# A minibinder against a bacterial DUF3237 protein

The target was a bacterial protein of the DUF3237 family. Its binding site lay across several β-strands and their adjoining loops.

Target sequence: MALPWPHVAAEQEFPAGNRVLLVLPPEFQPLSGGTKYTVRAGGLGALCTVEGAGYFGARILLPSGSHIHGIEAAFDDNSEHGFGVVALYRSGEGTRDLLGLTPMSLARPLRDVVAFRLADPEIVREGFQYWLQVTLTAPEVCLRFVRVVYRSG

Starting minibinder sequence: SIEELKKKYPKLFKKLKILFKSFESEEEVEKAFKTFKEYSGEYKGIFEGLKDEELIKEDKKIK

Predicted starting complex, target first:
């Protein structure tokens, strides 16, 4: 199934003006200390729980003024009922805002990449932390990578 | 409201409950619930029958 994400369309690497920040499994940390998980880096990257569900976070480091257009997440989903979801958050001054969520992943071969686009791009603000949360609901669902699609400010 | 959404889409709520446990507010839960309802495109029967693959498809009007 083709993704509805237009930024990867025409040209060789990336369309003019659009860029990708690649976020890999080793950049994610469990949100609780009790989570049992594994990380495999490299081209076949995988972030997986060992048992049950897990929640993981990774910071997004982009210059102030960058425009975040969307998130693309690749999963290795071998579960009939489990799934993965990536959320984009903005935190600062004692608050956090959920900016978007990908659809649920599906088991291969149905869909192993999910994405969302922000109708109004998020302009990265100084003093705020932008970060991703990945939720994996079962050990058979692994995150391979996340792409943050953005433009320079 | 969240209670209204739970009553209309109990299977979706059950499936997303694990995701919702990571949220810190009812606002996040409600926003997520509405987001996933939109992914289904308000397709009649999707949440009752739960066609996960169609929850991911972008606006293809599933009947």

The target's strands presented Tyr55, Val85, Arg96, Leu98, Leu101, Gln133 and Thr135, and its loops supplied His81, Phe83, Pro103 and Met104. The helical binder had 63 residues, so higher numbers always denote target residues. Each variant was made by mutating the best binder so far, called the template. All structures and binding changes were computed rather than measured in a laboratory.

## Helix 2 and the loop after helix 3

Variant 1 combined K21D, Y39K and E58I. Binder Tyr39 had packed against Thr102 and Pro103 and hydrogen-bonded to the Leu101 backbone, while Lys21 grazed target Tyr55 and Glu58 made no lasting contact. Scoring these mutations suggested essentially unchanged binding, and the starting design remained the template. Lys39 kept only the Pro103 contact, but the binder shifted and its Lys11 reached His81, which may have compensated.

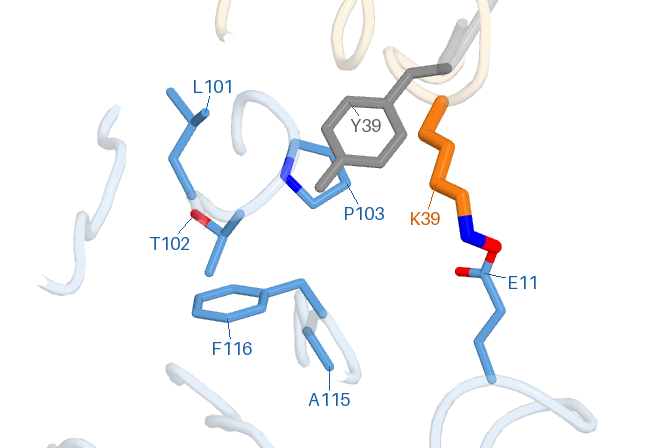
Y39K near target Leu101, Thr102 and Pro103, with the old side chain gray, the new one orange and target residues blue. In every panel, a dashed line is a polar contact in that particular model; the text goes by what most predictions agree on, which may be fewer bonds.

Variant 2 carried L12K, K15N and L55I. Of the original binder residues, only Lys15 had engaged the target, bonding to the His81 backbone and lying against Phe83 and Met104. The mutations were predicted to stabilize the complex, and all three entered the template. In a different pose, Lys12 lay against His81, Phe83, Met104 and Leu106 and bonded to the Gly82 backbone. Asn15 kept the His81 bond and touched Phe83 and Thr137. Lysine's hydrocarbon stem and hydrogen-bonding tip plausibly suited this partly polar loop, although no mutation was tested alone.

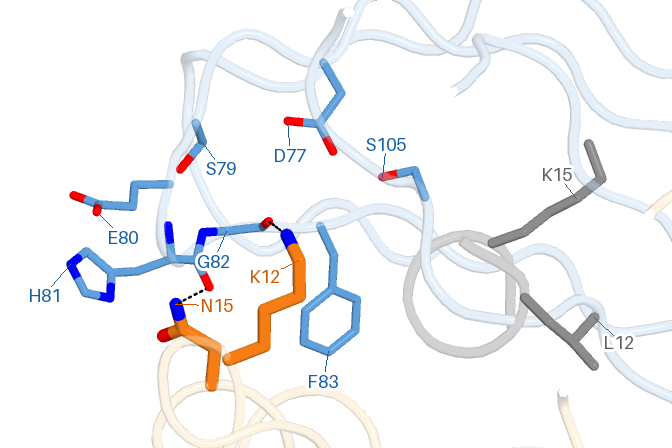
L12K and K15N beside target His81, Gly82 and Phe83, with the old binder superimposed on the new pose.

Variant 3 altered a binder loop with Y39K, S40N and E42N. Tyr39 had rested on target Pro103, whereas Ser40 and Glu42 had no regular partners. The predicted outcome for engagement of the target was a large loss. The variant could not be placed reliably, so its contacts offered no explanation.

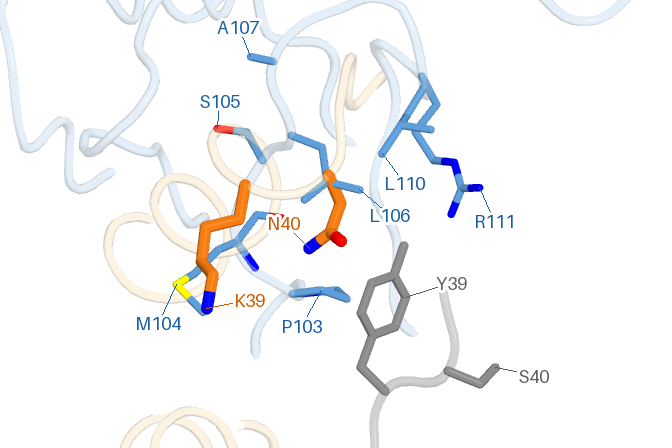
Y39K and S40N superimposed on the template pose, near target Pro103, Met104 and Leu106.

Variant 4 introduced L16V, E48L and L50F. Binder Leu16 had packed against Phe83 and Met104, while Glu48 and Leu50 lacked steady target contacts. Scoring suggested much poorer binding, and no dependable pose emerged. Valine is shorter than leucine and less suited to helices, which might have weakened helix 2, but the other mutations could also have disturbed the fold.

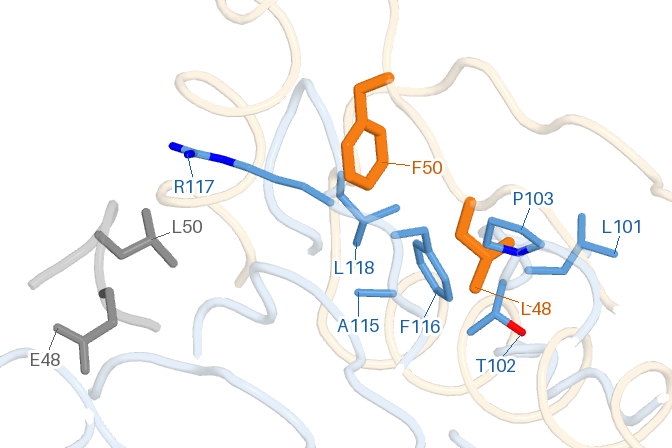
L50F and E48L overlaid on the template pose, with target Leu101, Pro103 and Phe116.

## The strand face and the Pro103 loop

Variant 5 combined S22G, E42R and F47L. Binder Ser22 had touched target Tyr55 and bonded to Gln133 and, through its backbone, Arg96. Phe47 had contacted target Phe14, Val20 and Val149, and Glu42 had no partner. The set was predicted to destabilize the complex greatly. Gly22 made backbone bonds to Arg96 and Gln133 but lost the packing on target Tyr55, and Leu47 left the interface. These losses probably outweighed a new salt bridge from Arg42 to target Asp112.

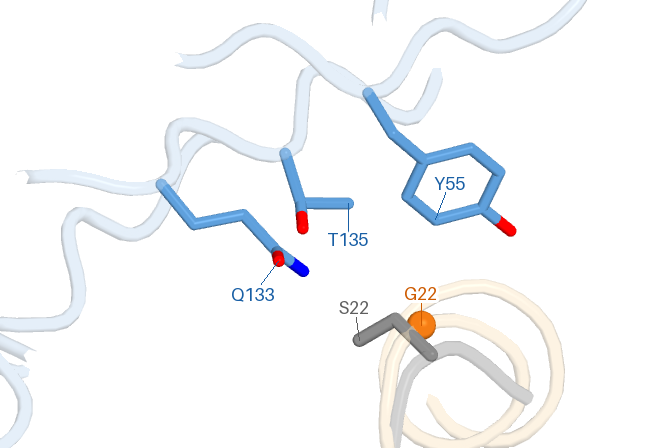
S22G beside target Tyr55, Gln133 and Thr135.

Variant 6 paired Y39K with K57E. Binder Tyr39 had lain on Pro103, and Lys57 had no persistent target contact. The computed outcome for engagement was a severe loss, with no trustworthy pose. Y39K had been tolerated in variant 1, so either its effect depended on context or the charge reversal at position 57 was costly.

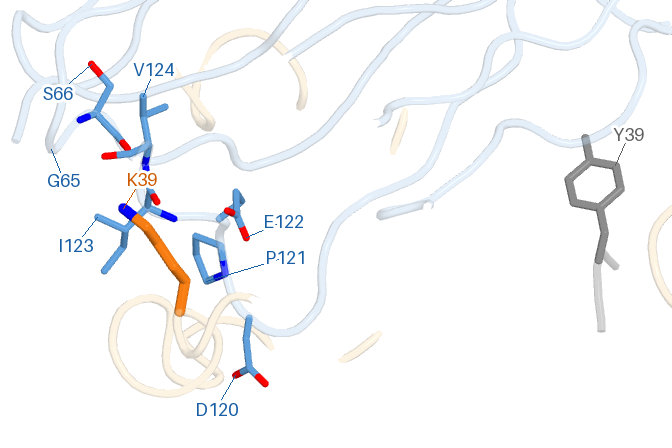
Y39K overlaid on the template pose, with target Asp120, Pro121 and Glu122.

Variant 7 carried K17L and F36L. Binder Phe36 had contacted Val85, Leu101, Pro103 and Met104, whereas Lys17 had no target partner. Scoring suggested better binding, and this variant became the template. Leu17 stayed out of contact, and Leu36 touched only Leu101. The binder shifted, bringing its Phe23 onto Leu101 and its Tyr43 onto Phe83 and the His81 backbone, while Lys12 gave up its Gly82 bond. A smaller residue at position 36 may have let the neighbors settle better, although an effect of Leu17 on the fold could not be excluded.

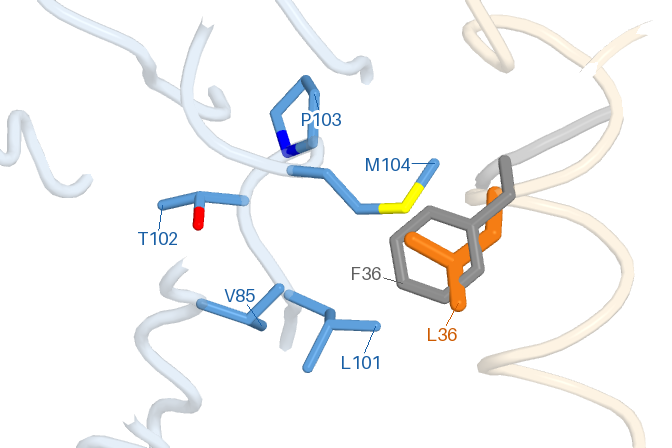
F36L among target Val85, Leu101, Pro103 and Met104.

Variant 8 introduced F33Y, S40N and the reversion I55L. Binder Ser40 had brushed Met104, and neither Phe33 nor Ile55 had engaged the target. The mutations were predicted to destabilize the complex. None of the new side chains made steady target contact, and binder Leu16 lost its hold on Phe83, pointing to an indirect effect through the binder's own packing.

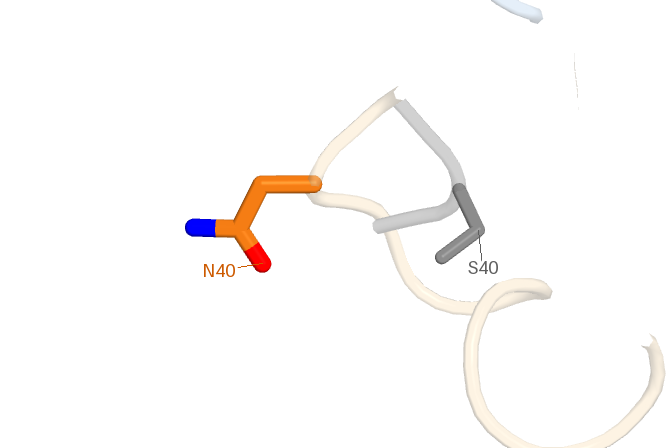
S40N with the old binder superimposed on the new pose and no target residue near enough to draw.

Variant 9 combined K31F, Y39K and S40N. Binder Lys31 had bonded to the Leu98 backbone, with Tyr39 on Pro103 and Ser40 just reaching Met104. The modelled outcome for engagement was a loss. Phe31 spread along target Leu98 to Leu101, but Lys39 only skimmed Pro103 and Asn40 made no contact. The pose also shifted, separating Leu36 from Leu101 and Tyr43 from His81 and Phe83, which may have cost more than the new ring supplied.

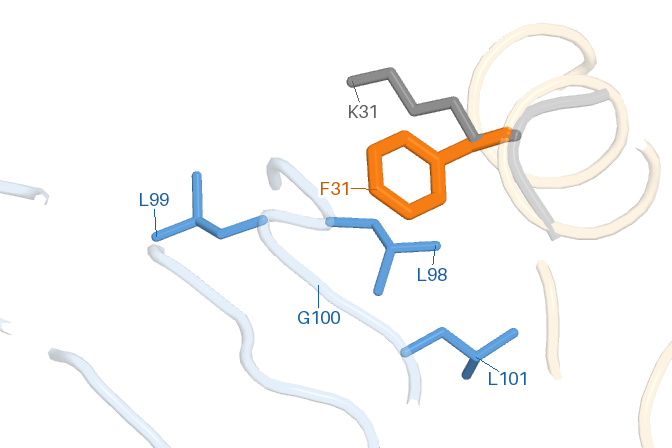
K31F alongside target Leu98, Leu99, Gly100 and Leu101.

## The His81 loop and the hydrophobic center

Variant 10 paired K11E with L19M. Binder Lys11 had formed a salt bridge with Glu80 and touched His81, while Leu19 sat against Phe83, Val85 and Thr135. Scoring the pair suggested poorer binding. Glu11 retained only the His81 contact, and Met19 no longer met Thr135. Either a like charge near Glu80 or a looser central fit could have been responsible.

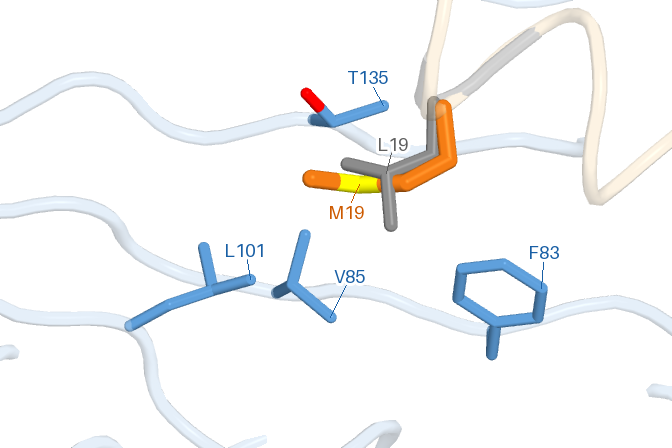
L19M among target Phe83, Val85, Leu101 and Thr135.

Variant 11 carried E42N and K51T. In this template, binder Glu42 had hydrogen-bonded to His81, and Lys51 had no target partner. The pair was predicted to destabilize the complex. Asn42 lost the bond, Thr51 scarcely reached Arg111, and the shifted pose also broke the His81 contacts of Lys11 and Tyr43. Asparagine may have been too short to sustain this cluster around the histidine.

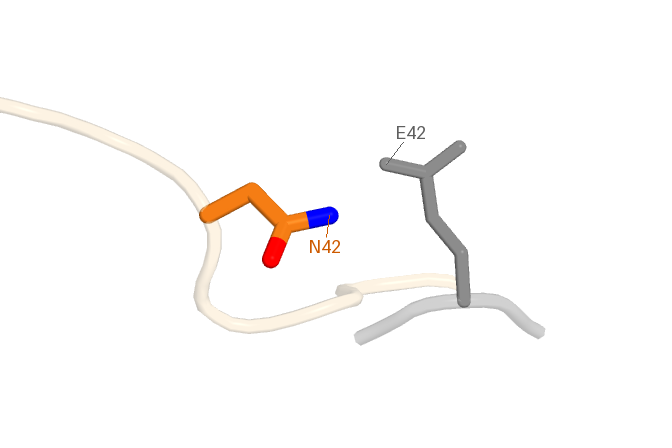
E42N with the old binder overlaid on the new pose and no target residue within drawing distance.

## The Arg96 edge

Variant 12 introduced E24T, E28Y and S40T. Both binder glutamates had formed salt bridges with Arg96, Glu28 also touched Leu98, and Ser40 grazed Met104. The predicted outcome for engagement was a large loss. No reliable pose was found, but removing both of the arginine's charge partners was a plausible cause.

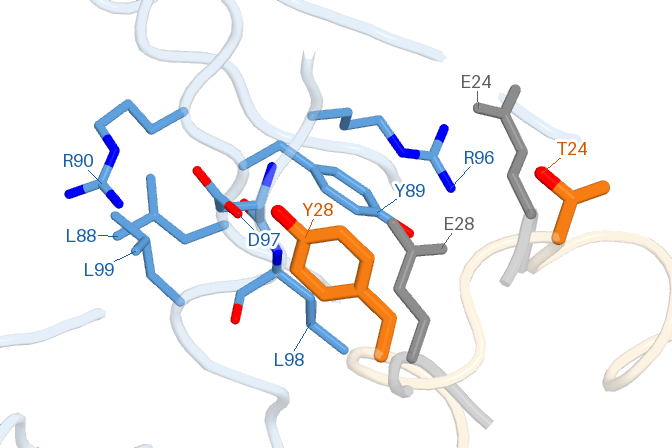
E28Y and E24T superimposed on the template pose, near target Tyr89, Arg96 and Leu98.

Variant 13 combined L19I, E24D and T35M. Binder Leu19 had contacted Phe83, Val85 and Thr135, Glu24 paired with Arg96, and Thr35 lightly touched Leu101. Scoring suggested much poorer binding. Asp24 preserved the salt bridge and Met35 packed along Leu98, Gly100 and Leu101, but Ile19 lost Thr135. In the shifted pose, Phe23 left Leu101, and Glu28 and Lys31 lost their Leu98 contacts. The altered side-chain shapes may have pulled the binder out of register with this strand.

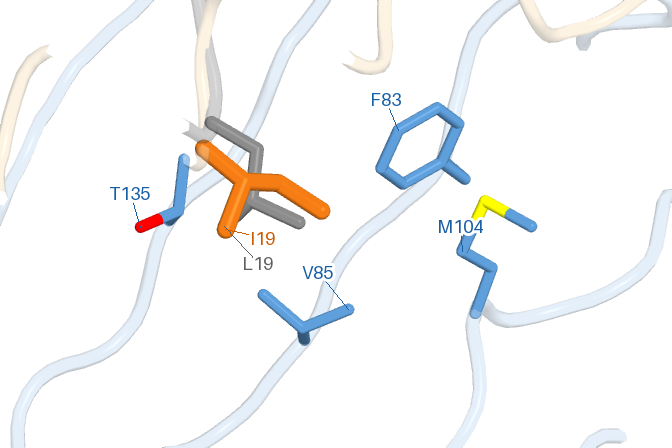
L19I among target Phe83, Val85, Met104 and Thr135.

Variant 14 carried E24D, L36V and Y43F. Binder Glu24 had paired with Arg96, Leu36 touched Leu101, and Tyr43 bonded to the His81 backbone while packing against Phe83 and Met104. The mutations were predicted to destabilize the complex severely. Asp24 again kept its salt bridge, but Val36 lost contact and Phe43 retained only Met104. Valine probably lacked the reach, and phenylalanine lacked the hydrogen-bonding hydroxyl, though a cost from the shorter acid also remained possible.

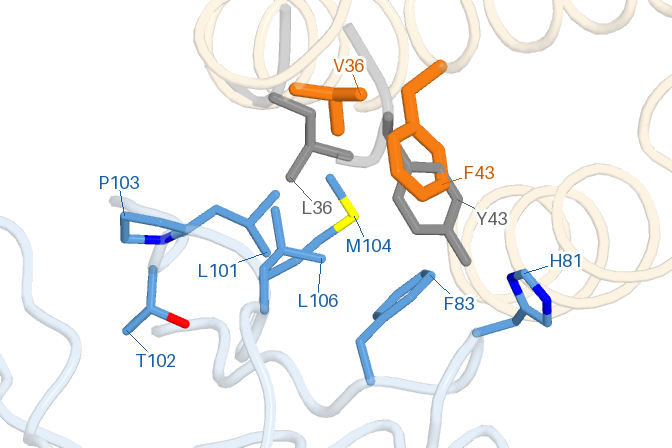
Y43F and L36V near target His81, Phe83, Leu101 and Met104.

## Across the site from target Tyr55 to Pro103

Variant 15 introduced I18D, K21D and S22K. Binder Ile18 had packed against target Ala53, Tyr55 and Thr137 and made a backbone bond to that tyrosine. Lys21 grazed the same ring, and Ser22 touched it while bonding to Arg96 and Gln133. The computed outcome for engagement was a large loss, and the pose was unresolved. Charged groups probably fitted poorly where a hydrophobic residue and a small polar one had sat.

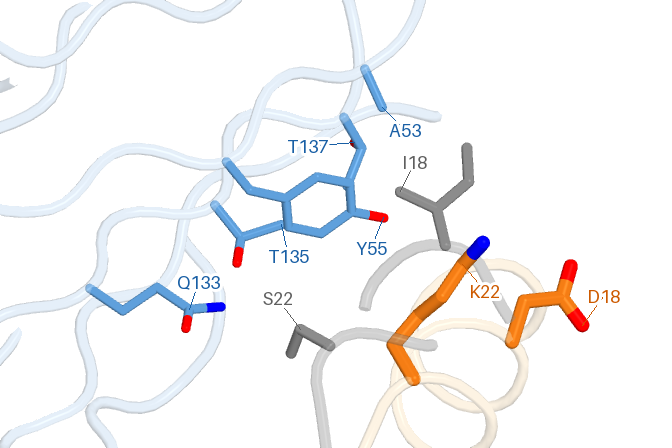
S22K and I18D overlaid on the template pose, beside target Ala53, Tyr55, Gln133 and Thr137.

Variant 16 combined L16M, L19M and T35M. Both binder leucines had contacted Phe83, Leu19 also met Val85 and Thr135, and Thr35 skimmed Leu101. Scoring suggested poorer binding. Met16 kept Phe83, Met19 exchanged Thr135 for Met104, and Met35 lay along Leu98, Gly100 and Leu101. However, Tyr43 left His81 and Phe83, so the added packing apparently displaced more useful contacts.

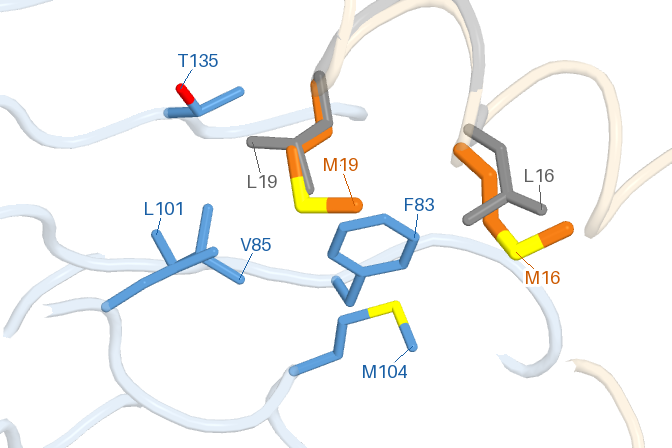
L19M and L16M near target Phe83, Val85, Met104 and Thr135.

Variant 17 paired Y39K with S40N, replacing the binder residues that had rested on Pro103 and brushed Met104. The pair was predicted to destabilize the complex greatly, leaving no dependable pose. Variant 9 differed only by also carrying K31F and had fared less badly, so Phe31 appeared to offset part of the damage from these loop mutations.

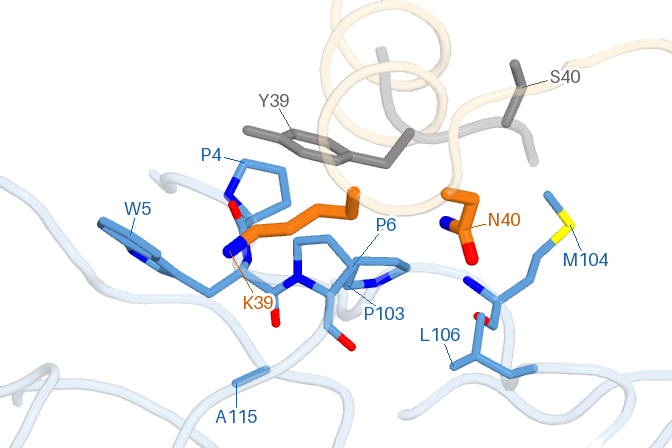
Y39K and S40N superimposed on the template pose, with target Trp5, Pro103, Met104 and Leu106.

Variant 18 carried L16I, E28S and A32E. Binder Leu16 had packed against Phe83, Glu28 engaged Arg96 and Leu98, and Ala32 just reached Leu101. The predicted outcome for engagement was a severe loss. Without a credible pose, the cause remained open: β-branching in helix 2, a missing salt bridge or a charge beside Leu101 could each have contributed.

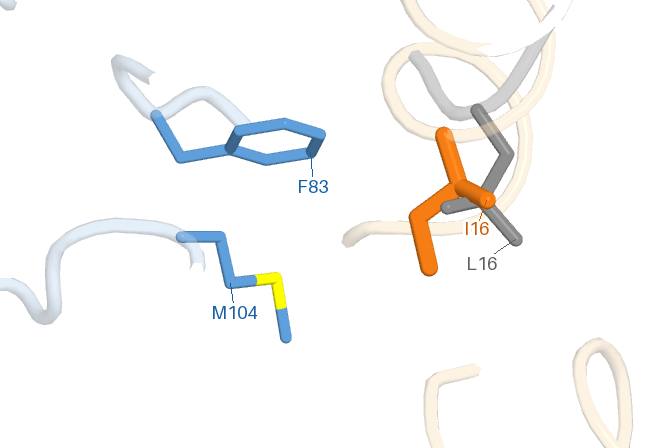
L16I overlaid on the template pose, beside target Phe83 and Met104.

## The complete interface

Variant 7 was the best design overall. It carried L12K, K15N, K17L, F36L and L55I, had a confidently modelled interface, and was predicted to bind far better than the starting design.

Final sequence: SIEELKKKYPKKFKNLLILFKSFESEEEVEKAFKTLKEYSGEYKGIFEGLKDEEIIKEDKKIK

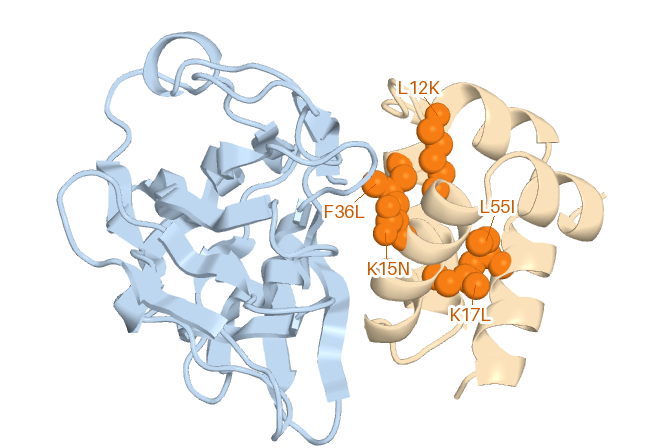
The final complex, with the target pale blue, the binder pale orange and side chains that differ from the start as orange spheres.

The predictions favored a hydrophobic center of closely matched shape: binder Leu16 on Phe83, Ile18 on target Ala53 and Tyr55, and Leu19 spanning Phe83, Val85 and Thr135. Every replacement of Leu19 lost Thr135. Alongside, binder Phe23 and the medium-sized Leu36 covered Leu101, and the Tyr39 ring rested on Pro103.

Polar anchors flanked this center. On one side, the favored binder offered Glu24 and Glu28 to Arg96, a small Ser22 to Gln133, and Lys31 to the Leu98 backbone. On the other, Lys11 paired with Glu80, Lys12 packed against His81, and Asn15, Glu42 and Tyr43 hydrogen-bonded to that histidine or its backbone.

Because mutations came in groups, the warnings for individual positions were inferences. The predictions disfavored variants with β-branched residues at binder positions 16, 19 or 36, charges at 18 and 22, shortened or missing acids opposite Arg96, or, in the improved templates, lysine at 39. They also disfavored extra hydrophobic packing gained at the expense of the contacts around target His81.